A lysine projects from a strand beside a glycine-rich loop, forming the landmark of this site on a bacterial glutamate/phenylalanine/leucine/valine/L-tryptophan dehydrogenase dimerisation domain-containing protein. The binder is a helical, 78-residue miniprotein.

Target sequence: MDLTIAELGDDLGPSKIVFLRQPTAGLEAFVVVDNVACGPAIGGIRMAPDVTVNEVIRLARAMTLKNAAAGLPHGGGKAGIVGDPSLPSAQKEMLVRAFAQSIRDTHNRPVCAFWRK

Starting binder: SNEENAKRLMELLKKIVEIFKKDPEEGREHELILASLGDPDDDPEDSVILGEEYLKGFPMSEELRKLIKEVIEVLKKR

Predicted starting complex, target first:
Amino acid sequence: MDLTIAELGDDLGPSKIVFLRQPTAGLEAFVVVDNVACGPAIGGIRMAPDVTVNEVIRLARAMTLKNAAAGLPHGGGKAGIVGDPSLPSAQKEMLVRAFAQSIRDTHNRPVCAFWRK
Amino acid sequence: SNEENAKRLMELLKKIVEIFKKDPEEGREHELILASLGDPDDDPEDSVILGEEYLKGFPMSEELRKLIKEVIEVLKKR
């Protein structure tokens, strides 16, 4: 089954879907910016071994609706890290640090240069 | 309390939004951290590690840096 960006969203969003991998750290993660009509996307981060981009999209929409229901001047977003939250803290910490470094590295850059990673 | 911490977090996030309204380029540069951070119902440990690691060496205004540090402190007090 092939999926397009249009099949992942609707008129509200998402406005951006970012896939992140850092193989040397074992990182696989997603960041979704769902809706920014009311201001910047505000969300959170979830770690689960079976998190999918579709789940992160749904969570980001939940944040959009939660923030709108509270009358806040910002939209919704969400991040997901593929990982087991029951791992020892040092291993979880490595994944979260790799994620943080990856989102610093990808700001304002092309989504992917598939032969440069 | 959790409700009091959530109110403080929302106030800090509103201040960050005001910075981004005045400086949209800075807002664009830090869009992904905000999308990944700011839900008071999240596991605070992951959010604290994320925020602290993000702040290392990444350029931003001192006003934004101070506000992100305050967000991290609120998350630590859960």
């Amino acid at each position: 089954m092939d999926l397009t960006i249009a099949e992942l969203g609707d008129d509200l969003g998402p406005s951006k879907i970012v896939f992140l991998r850092q193989p040397t750290a074992g990182l696989e993660a997603f960041v979704v910016v769902d809706n920014v009509a009311c201001g910047p996307a505000i969300g959170g981060i979830r770690m689960a071994p079976d998190v999918t981009v579709n789940e992160v999209i749904r969570l980001a929409r939940a944040m959009t609706l939660k923030n709108a229901a509270a009358g806040l001047p910002h939209g919704g977003g969400k991040a997901g890290i593929v990982g087991d939250p029951s791992l020892p803290s040092a291993q979880k910490e490595m994944l979260v640090r790799a994620f943080a470094q990856s989102i610093r590295d990808t700001h304002n850059r092309p989504v992917c240069a598939f032969w440069r990673k | 309390s959790n409700e009091e911490n959530a109110k403080r977090l929302m106030e800090l996030l509103k201040k960050i939004v005001e910075i981004f309204k005045k400086d949209p380029e800075e807002g664009r540069e830090h869009e992904l951290i905000l999308a990944s951070l700011g839900d008071p119902d999240d596991d605070p440990e992951d959010s604290v590690i994320l925020g602290e690691e993000y702040l290392k060496g990444f350029p931003m205004s001192e006003e934004l840096r101070k506000l992100i540090k305050e967000v991290i402190e609120v998350l630590k007090k859960r």

Every structure and outcome here is computed, and none is measured in an assay. Each candidate applies changes to the parent sequence, meaning the best binder so far.

Where does the candidate with I19L, D46A and F58W land relative to the parent sequence?

Prediction: Above it, so these changes carry forward. In a binder loop, Trp58 covers target Ile103 and Arg104, where phenylalanine met Arg104 and His107. Ala46 removes a charge from beside the target's nonpolar Val96, while Leu19 makes no lasting contact. The broader ring and the lost charge may both help.

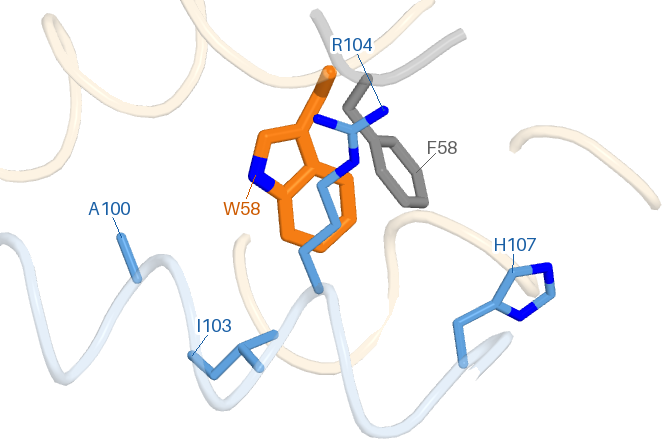
F58W near target Ile103, Arg104 and His107, with the old side chain gray, the new one orange and target residues blue. Each close-up shows one of several predicted models, with close polar atoms joined by dashes; only those that persist from model to model count as bonds in the text.

Does binding go down after L37F, L50I and E53Y?

Prediction: Yes, it goes down. On the binder's third helix, Tyr53 gives up glutamate's salt bridge to target Arg97, a plausible cost. Ile50 trades target Ala100 for Ile45, and position 37 stays peripheral.

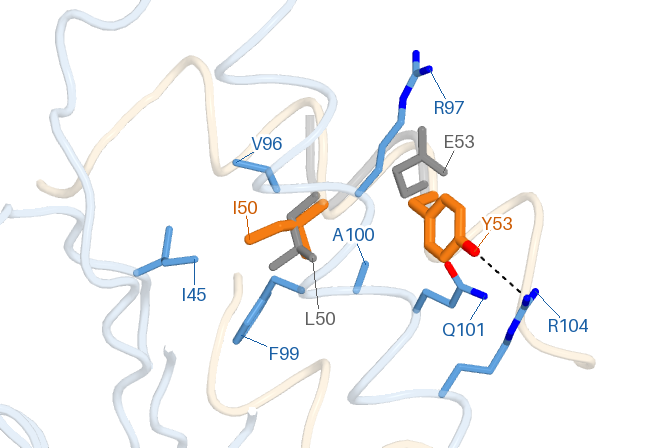
L50I and E53Y near target Ile45, Arg97 and Ala100.

Would swapping in E29N, E45H and E53R be an upgrade?

Prediction: No, a large downgrade. Binder His45 keeps hydrogen bonding but loses the salt bridge to target Lys92, and Arg53 sets a positive charge against target Arg97. Both seem poorly suited to this basic surface. Position 29 still only grazes the target.

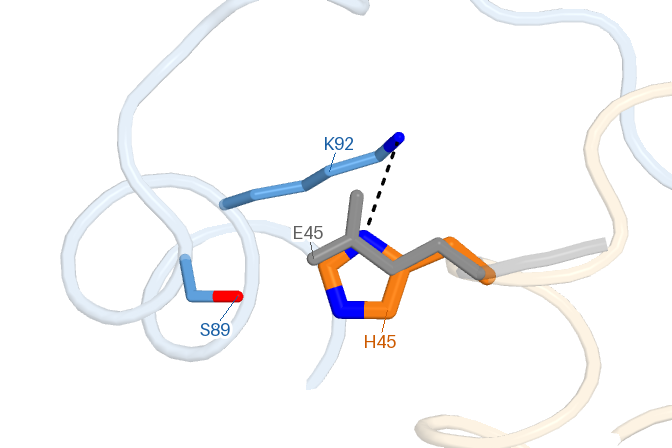
E45H beside target Ser89 and Lys92.

Would dropping the S36V, D43N and A46D candidate mean missing a better binder?

Prediction: No, binding declines. Binder Val36 adds nonpolar contacts but loses serine's backbone hydrogen bond to target Ile45. Asn43 forfeits its own bond to Ile45 and a salt bridge to target Lys92, while Asp46 returns a charge beside target Val96. Any of these could contribute.

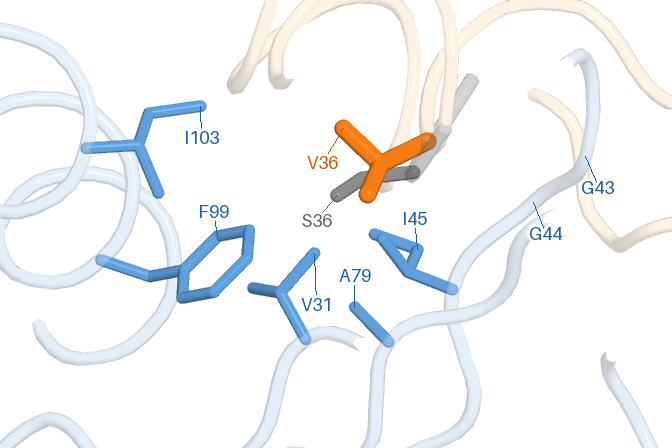
S36V among target Ile45, Ala79 and Phe99.

Where do E31Q, I33V and W58Y place the design?

Prediction: Below the parent sequence. Gln31, on the binder's second helix, bonds to the backbone of target Ala41 but loses the salt bridge to Lys16. Binder Tyr58 leaves target Ile103 for His107, and position 33 remains marginal. The lost charge pair and smaller ring are likely costs.

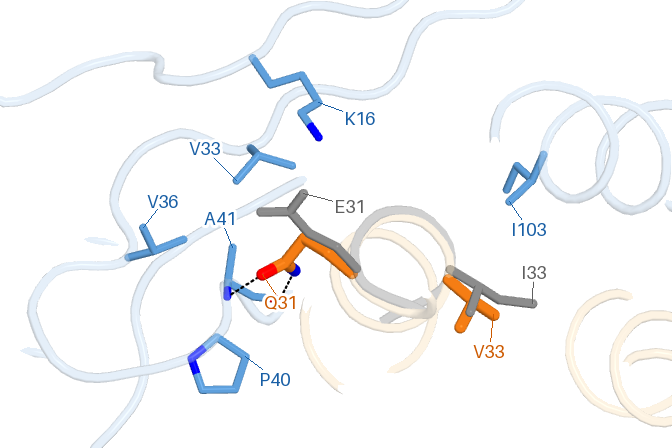
E31Q and I33V near target Lys16, Ala41 and Ile103.

Do V17N, L32M and L34I weaken binding?

Prediction: Yes, they weaken it. Asn17, on the binder's first helix, hydrogen-bonds to the backbone of target Pro73 but gives up valine's nonpolar contact with Pro73 and His74. Met32 keeps leucine's partners and adds target His107, and Ile34 stays marginal. Poorer packing at position 17 is one possible cause.

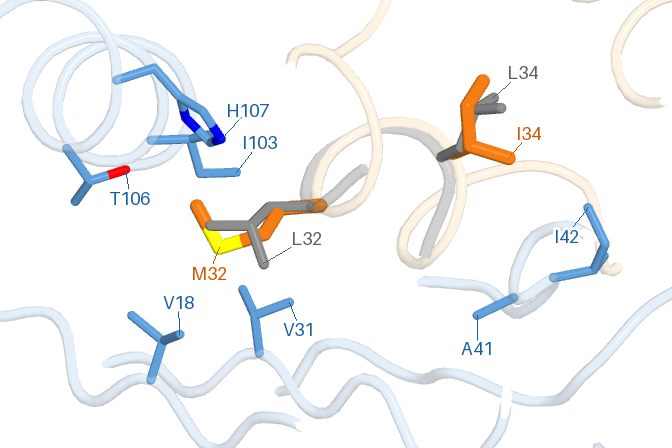
L32M and L34I near target Val18, Val31, Ile42 and Ile103.

Suppose I33V, L37M and E53K go in. Is that an upgrade?

Prediction: No, a downgrade. Binder Met37 gains a backbone hydrogen bond to target Gly43, and Val33 changes little. Lys53, however, turns attraction to target Arg97 into probable repulsion.

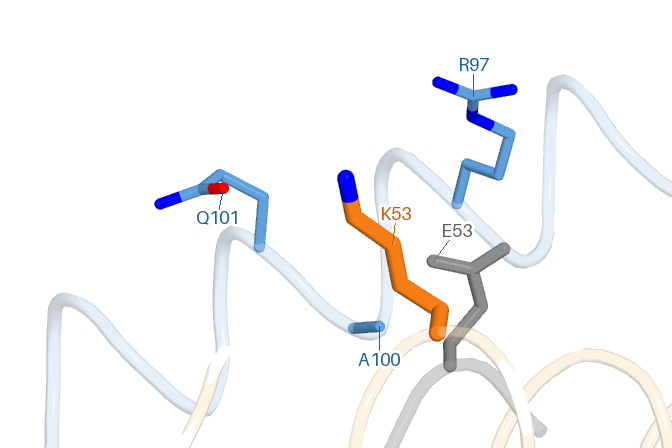
E53K beside target Arg97 and Ala100.

Would skipping A35D and D42S leave a better binder behind?

Prediction: No, binding falls sharply. Binder Ala35 bonds to the backbone of target Lys78. Aspartate adds bonds to the nearby glycines but puts a charge in a tight space, and binder Leu32 loses target Val18. Ser42 also abandons the salt bridge to Lys78, so crowding and lost attraction are both suspects.

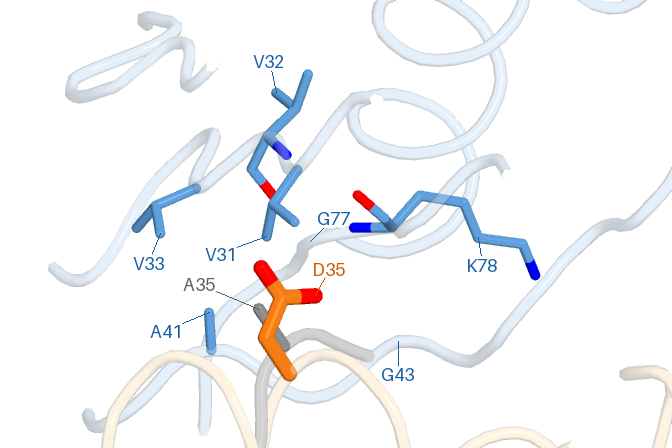
A35D among target Gly43, Gly77 and Lys78.

How does the S47Y, E53N and G57Y candidate compare with the parent sequence?

Prediction: It lands below. Binder Asn53 retains target Ala100 but loses the Arg97 salt bridge. Tyr57 rests against target Arg104 in place of glycine's backbone hydrogen bond, and Tyr47 hardly engages. The added rings apparently cannot offset the lost polar contacts.

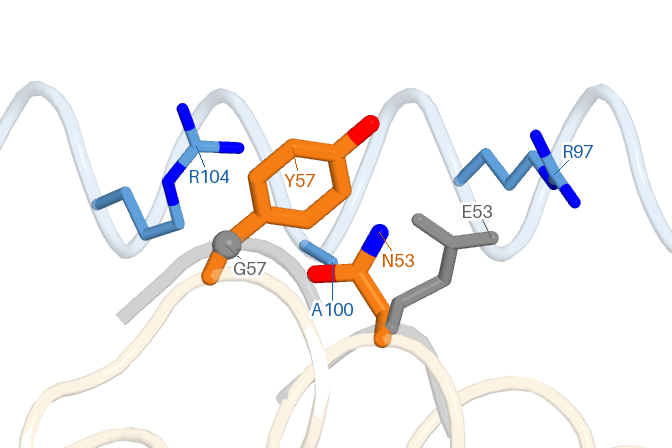
E53N and G57Y near target Arg97, Ala100 and Arg104.

Does binding drop with L37K, D43E and A46R?

Prediction: Yes, steeply. The complex cannot be modelled with confidence, so the new contacts are unknown. In the parent sequence, Asp43 pairs with target Lys92 and Ala46 lies near it. Longer side chains and added positive charge might fit badly there.

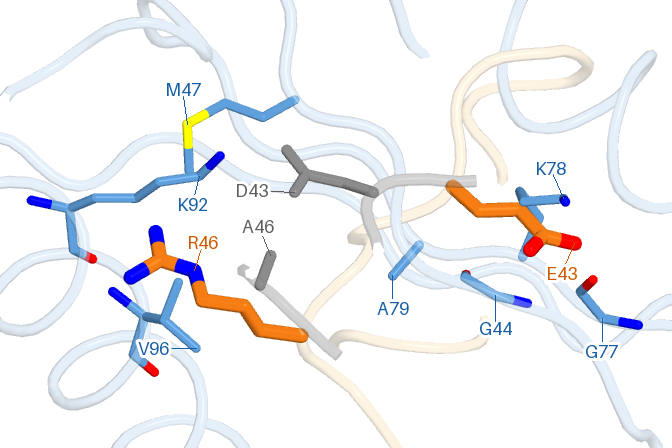
D43E and A46R laid onto the parent sequence's pose, near target Lys78, Lys92 and Val96.

Would A46S, G57S and P59I be a step up?

Prediction: No, more of a wash, and the parent sequence stays. Binder Ser46 skims the target much as alanine does, Ser57 preserves the backbone bond to target Arg104, and Ile59 loses only a faint contact. Small side chains seem tolerated at 46 and 57.

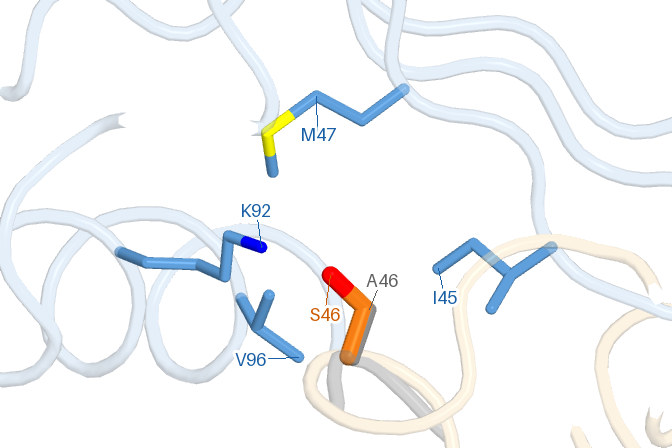
A46S near target Ile45, Met47, Lys92 and Val96.

Would setting aside K14P, A35L and D42S mean overlooking an improvement?

Prediction: No, binding is much weaker. Binder Leu35 touches more of the target's strands, yet Leu32 again loses target Val18, suggesting that bulk displaces its neighbours. Ser42 lacks the salt bridge to target Lys78. Pro14 loses target Pro73 and may distort the binder's first helix.

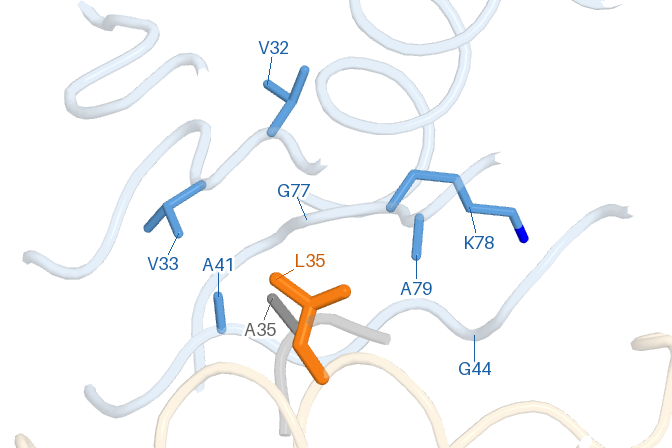
A35L among target Val33, Ala41, Lys78 and Ala79.

Where does the candidate carrying V17T, E31F and L50M fall?

Prediction: Below the parent sequence. Binder Phe31 loses the salt bridge to target Lys16 and finds no stable partner. The pose shifts, pulling binder Leu32 off its hydrophobic patch, which may explain the decline. Thr17 gains a hydrogen bond to target His74 but loses Pro40, and Met50 trades target Val96 for Ile45.

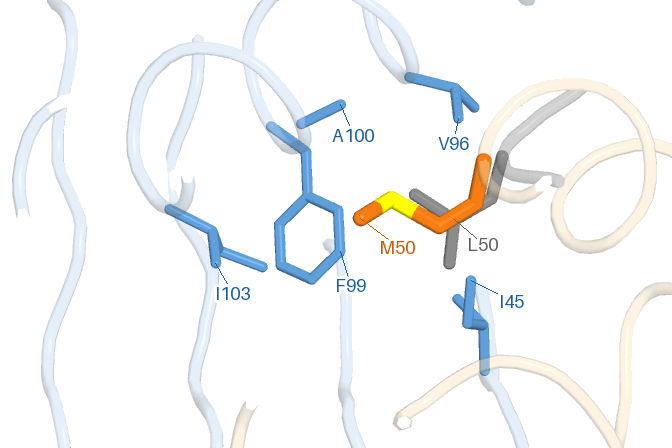
L50M near target Ile45, Val96, Phe99 and Ala100.

Is binding lower after F20L, E29D and L32H?

Prediction: Yes, it is lower. Binder His32 hydrogen-bonds to target Thr106 but leaves Val31 and Ile103, and the smaller Leu20 scarcely reaches target Pro40. Asp29 gains a backbone bond with target His107, apparently too little to repay the lost packing.

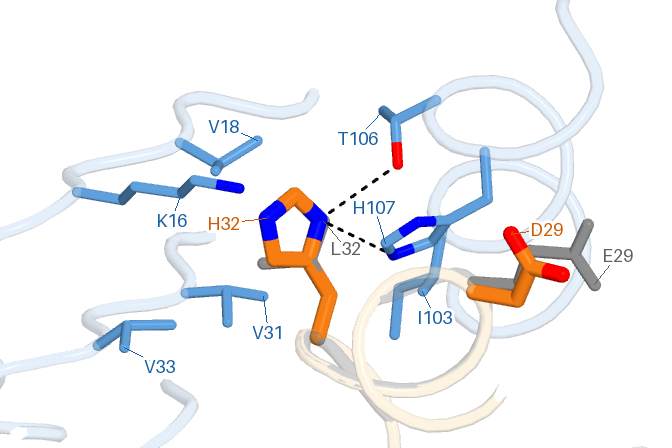
L32H and E29D near target Val31, Ile103, Thr106 and His107.

Would L32G with L50A count as an upgrade?

Prediction: No, a severe downgrade. Binder Gly32 has no side chain to cover target Val18, Val31 and Ile103. Ala50 keeps target Phe99 but loses Val96 and Ala100. Together they probably hollow out the hydrophobic core of the interface.

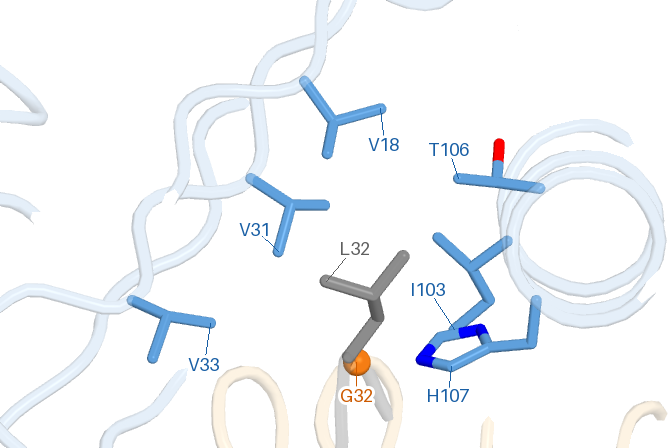
L32G facing target Val18, Val31 and Ile103.

Would leaving out E31K, L37A and E53D sacrifice a better binder?

Prediction: No, binding declines. Binder Lys31 cannot pair with target Lys16, and as with Phe31, the pose shifts and Leu32 leaves its patch. The shorter Asp53 pairs with target Arg104 instead of Arg97, while Ala37 stays peripheral. Glu31 may help hold the binder's second helix in place.

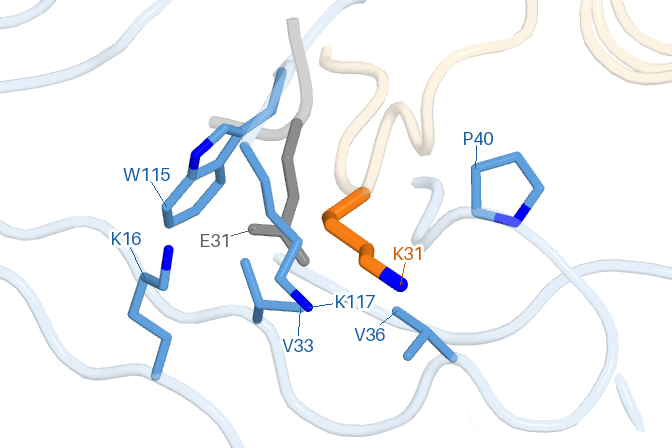
E31K near target Lys16, Val33 and Pro40.

Where do K14I and G57N land against the parent sequence?

Prediction: Above it, and both carry forward. Binder Ile14 keeps lysine's contact with target Pro73 and adds Leu72, a nonpolar pairing that plausibly drives the gain. Asn57 only brushes target Arg104 in this model, without glycine's backbone bond.

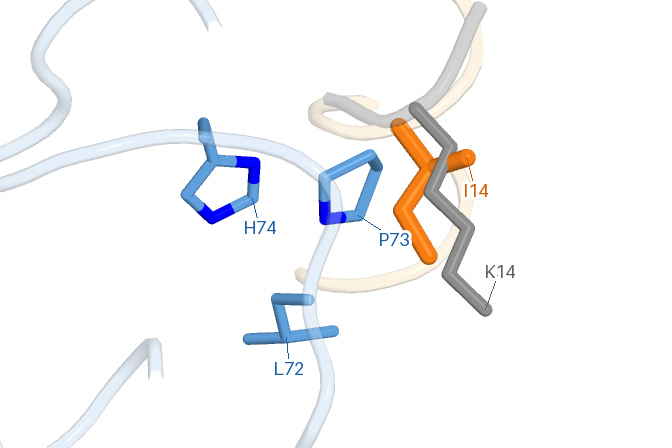
K14I beside target Leu72, Pro73 and His74.

Do R28K, L64A and I72V reduce binding?

Prediction: No, it rises instead, and this becomes the parent sequence. Binder position 28 only grazes target His107 before and after, and positions 64 and 72, on the fourth helix, make no lasting target contact. The contacts do not explain the gain.

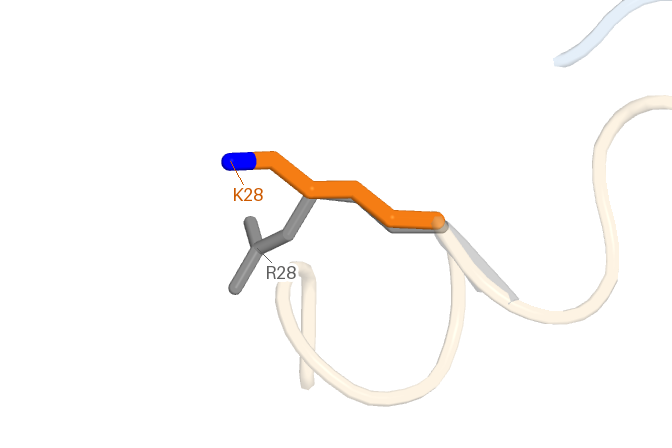
R28K, with no target residue close enough to draw.

Suppose V17F, K21R and N57Q are swapped in. Is that an upgrade?

Prediction: No, a downgrade. Binder Arg21 loses lysine's hydrogen bonds to the backbone of target Cys38 and Pro73. Gln57 moves to target Ala100 and Gln101, dropping the backbone bond to Arg104 that Asn57 makes in the current parent sequence. Phe17 keeps valine's partners, but binder Met10 and Ile14 lose target Leu72, perhaps pushed away by the ring.

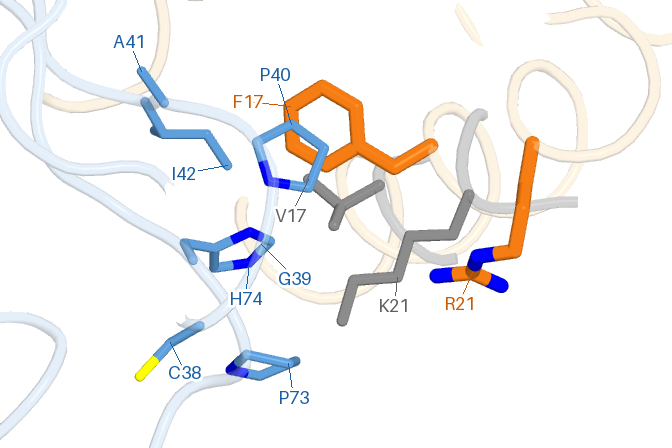
V17F and K21R near target Cys38, Pro40, Pro73 and His74.

The best design overall carries K14I, I19L, R28K, D46A, G57N, F58W, L64A and I72V. It is predicted to bind far better than the starting binder, with a confidently modelled interface.

Final binder: SNEENAKRLMELLIKIVELFKKDPEEGKEHELILASLGDPDDDPEASVILGEEYLKNWPMSEEARKLIKEVVEVLKKR

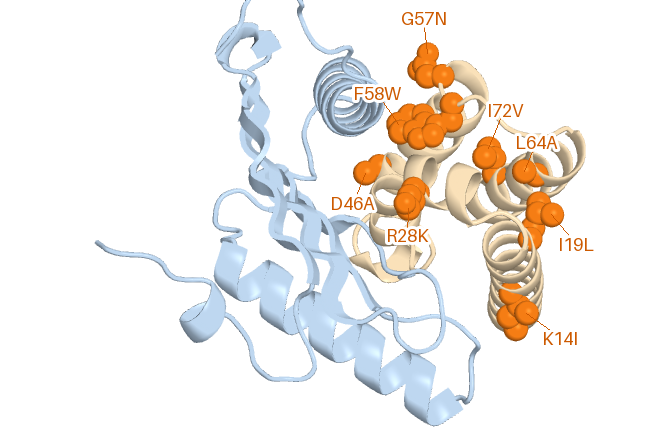
The final complex, with the target pale blue, the binder pale orange and side chains that differ from the start as orange spheres.

What does this target want from a binder?

Since the changes come in groups, each position's role is an inference. The predictions favor a hydrophobic core, with binder Leu32 against target Val18, Val31 and Ile103, Leu50 against Val96, Phe99 and Ala100, and Trp58 over Ile103 and Arg104. Binder Ile14 and Val17 suit the nonpolar target loops around Pro40 and Leu72, with binder Lys21 bonding to the backbone nearby.

Around that core, they favor acids facing the target's basic residues: binder Glu31 for Lys16, Asp39 for Lys66, Asp42 for Lys78, Asp43 and Glu45 for Lys92, and Glu53 for Arg97. Small binder residues at 35 and 36 appear to let the backbone bond closely to the target from Ala41 to Ile45, and position 46 seems best small and uncharged.

The predictions disfavor bulk or charge at binder position 35, small or polar replacements for the core leucines, and neutralizing or reversing the paired acids, even when the replacement makes new contacts.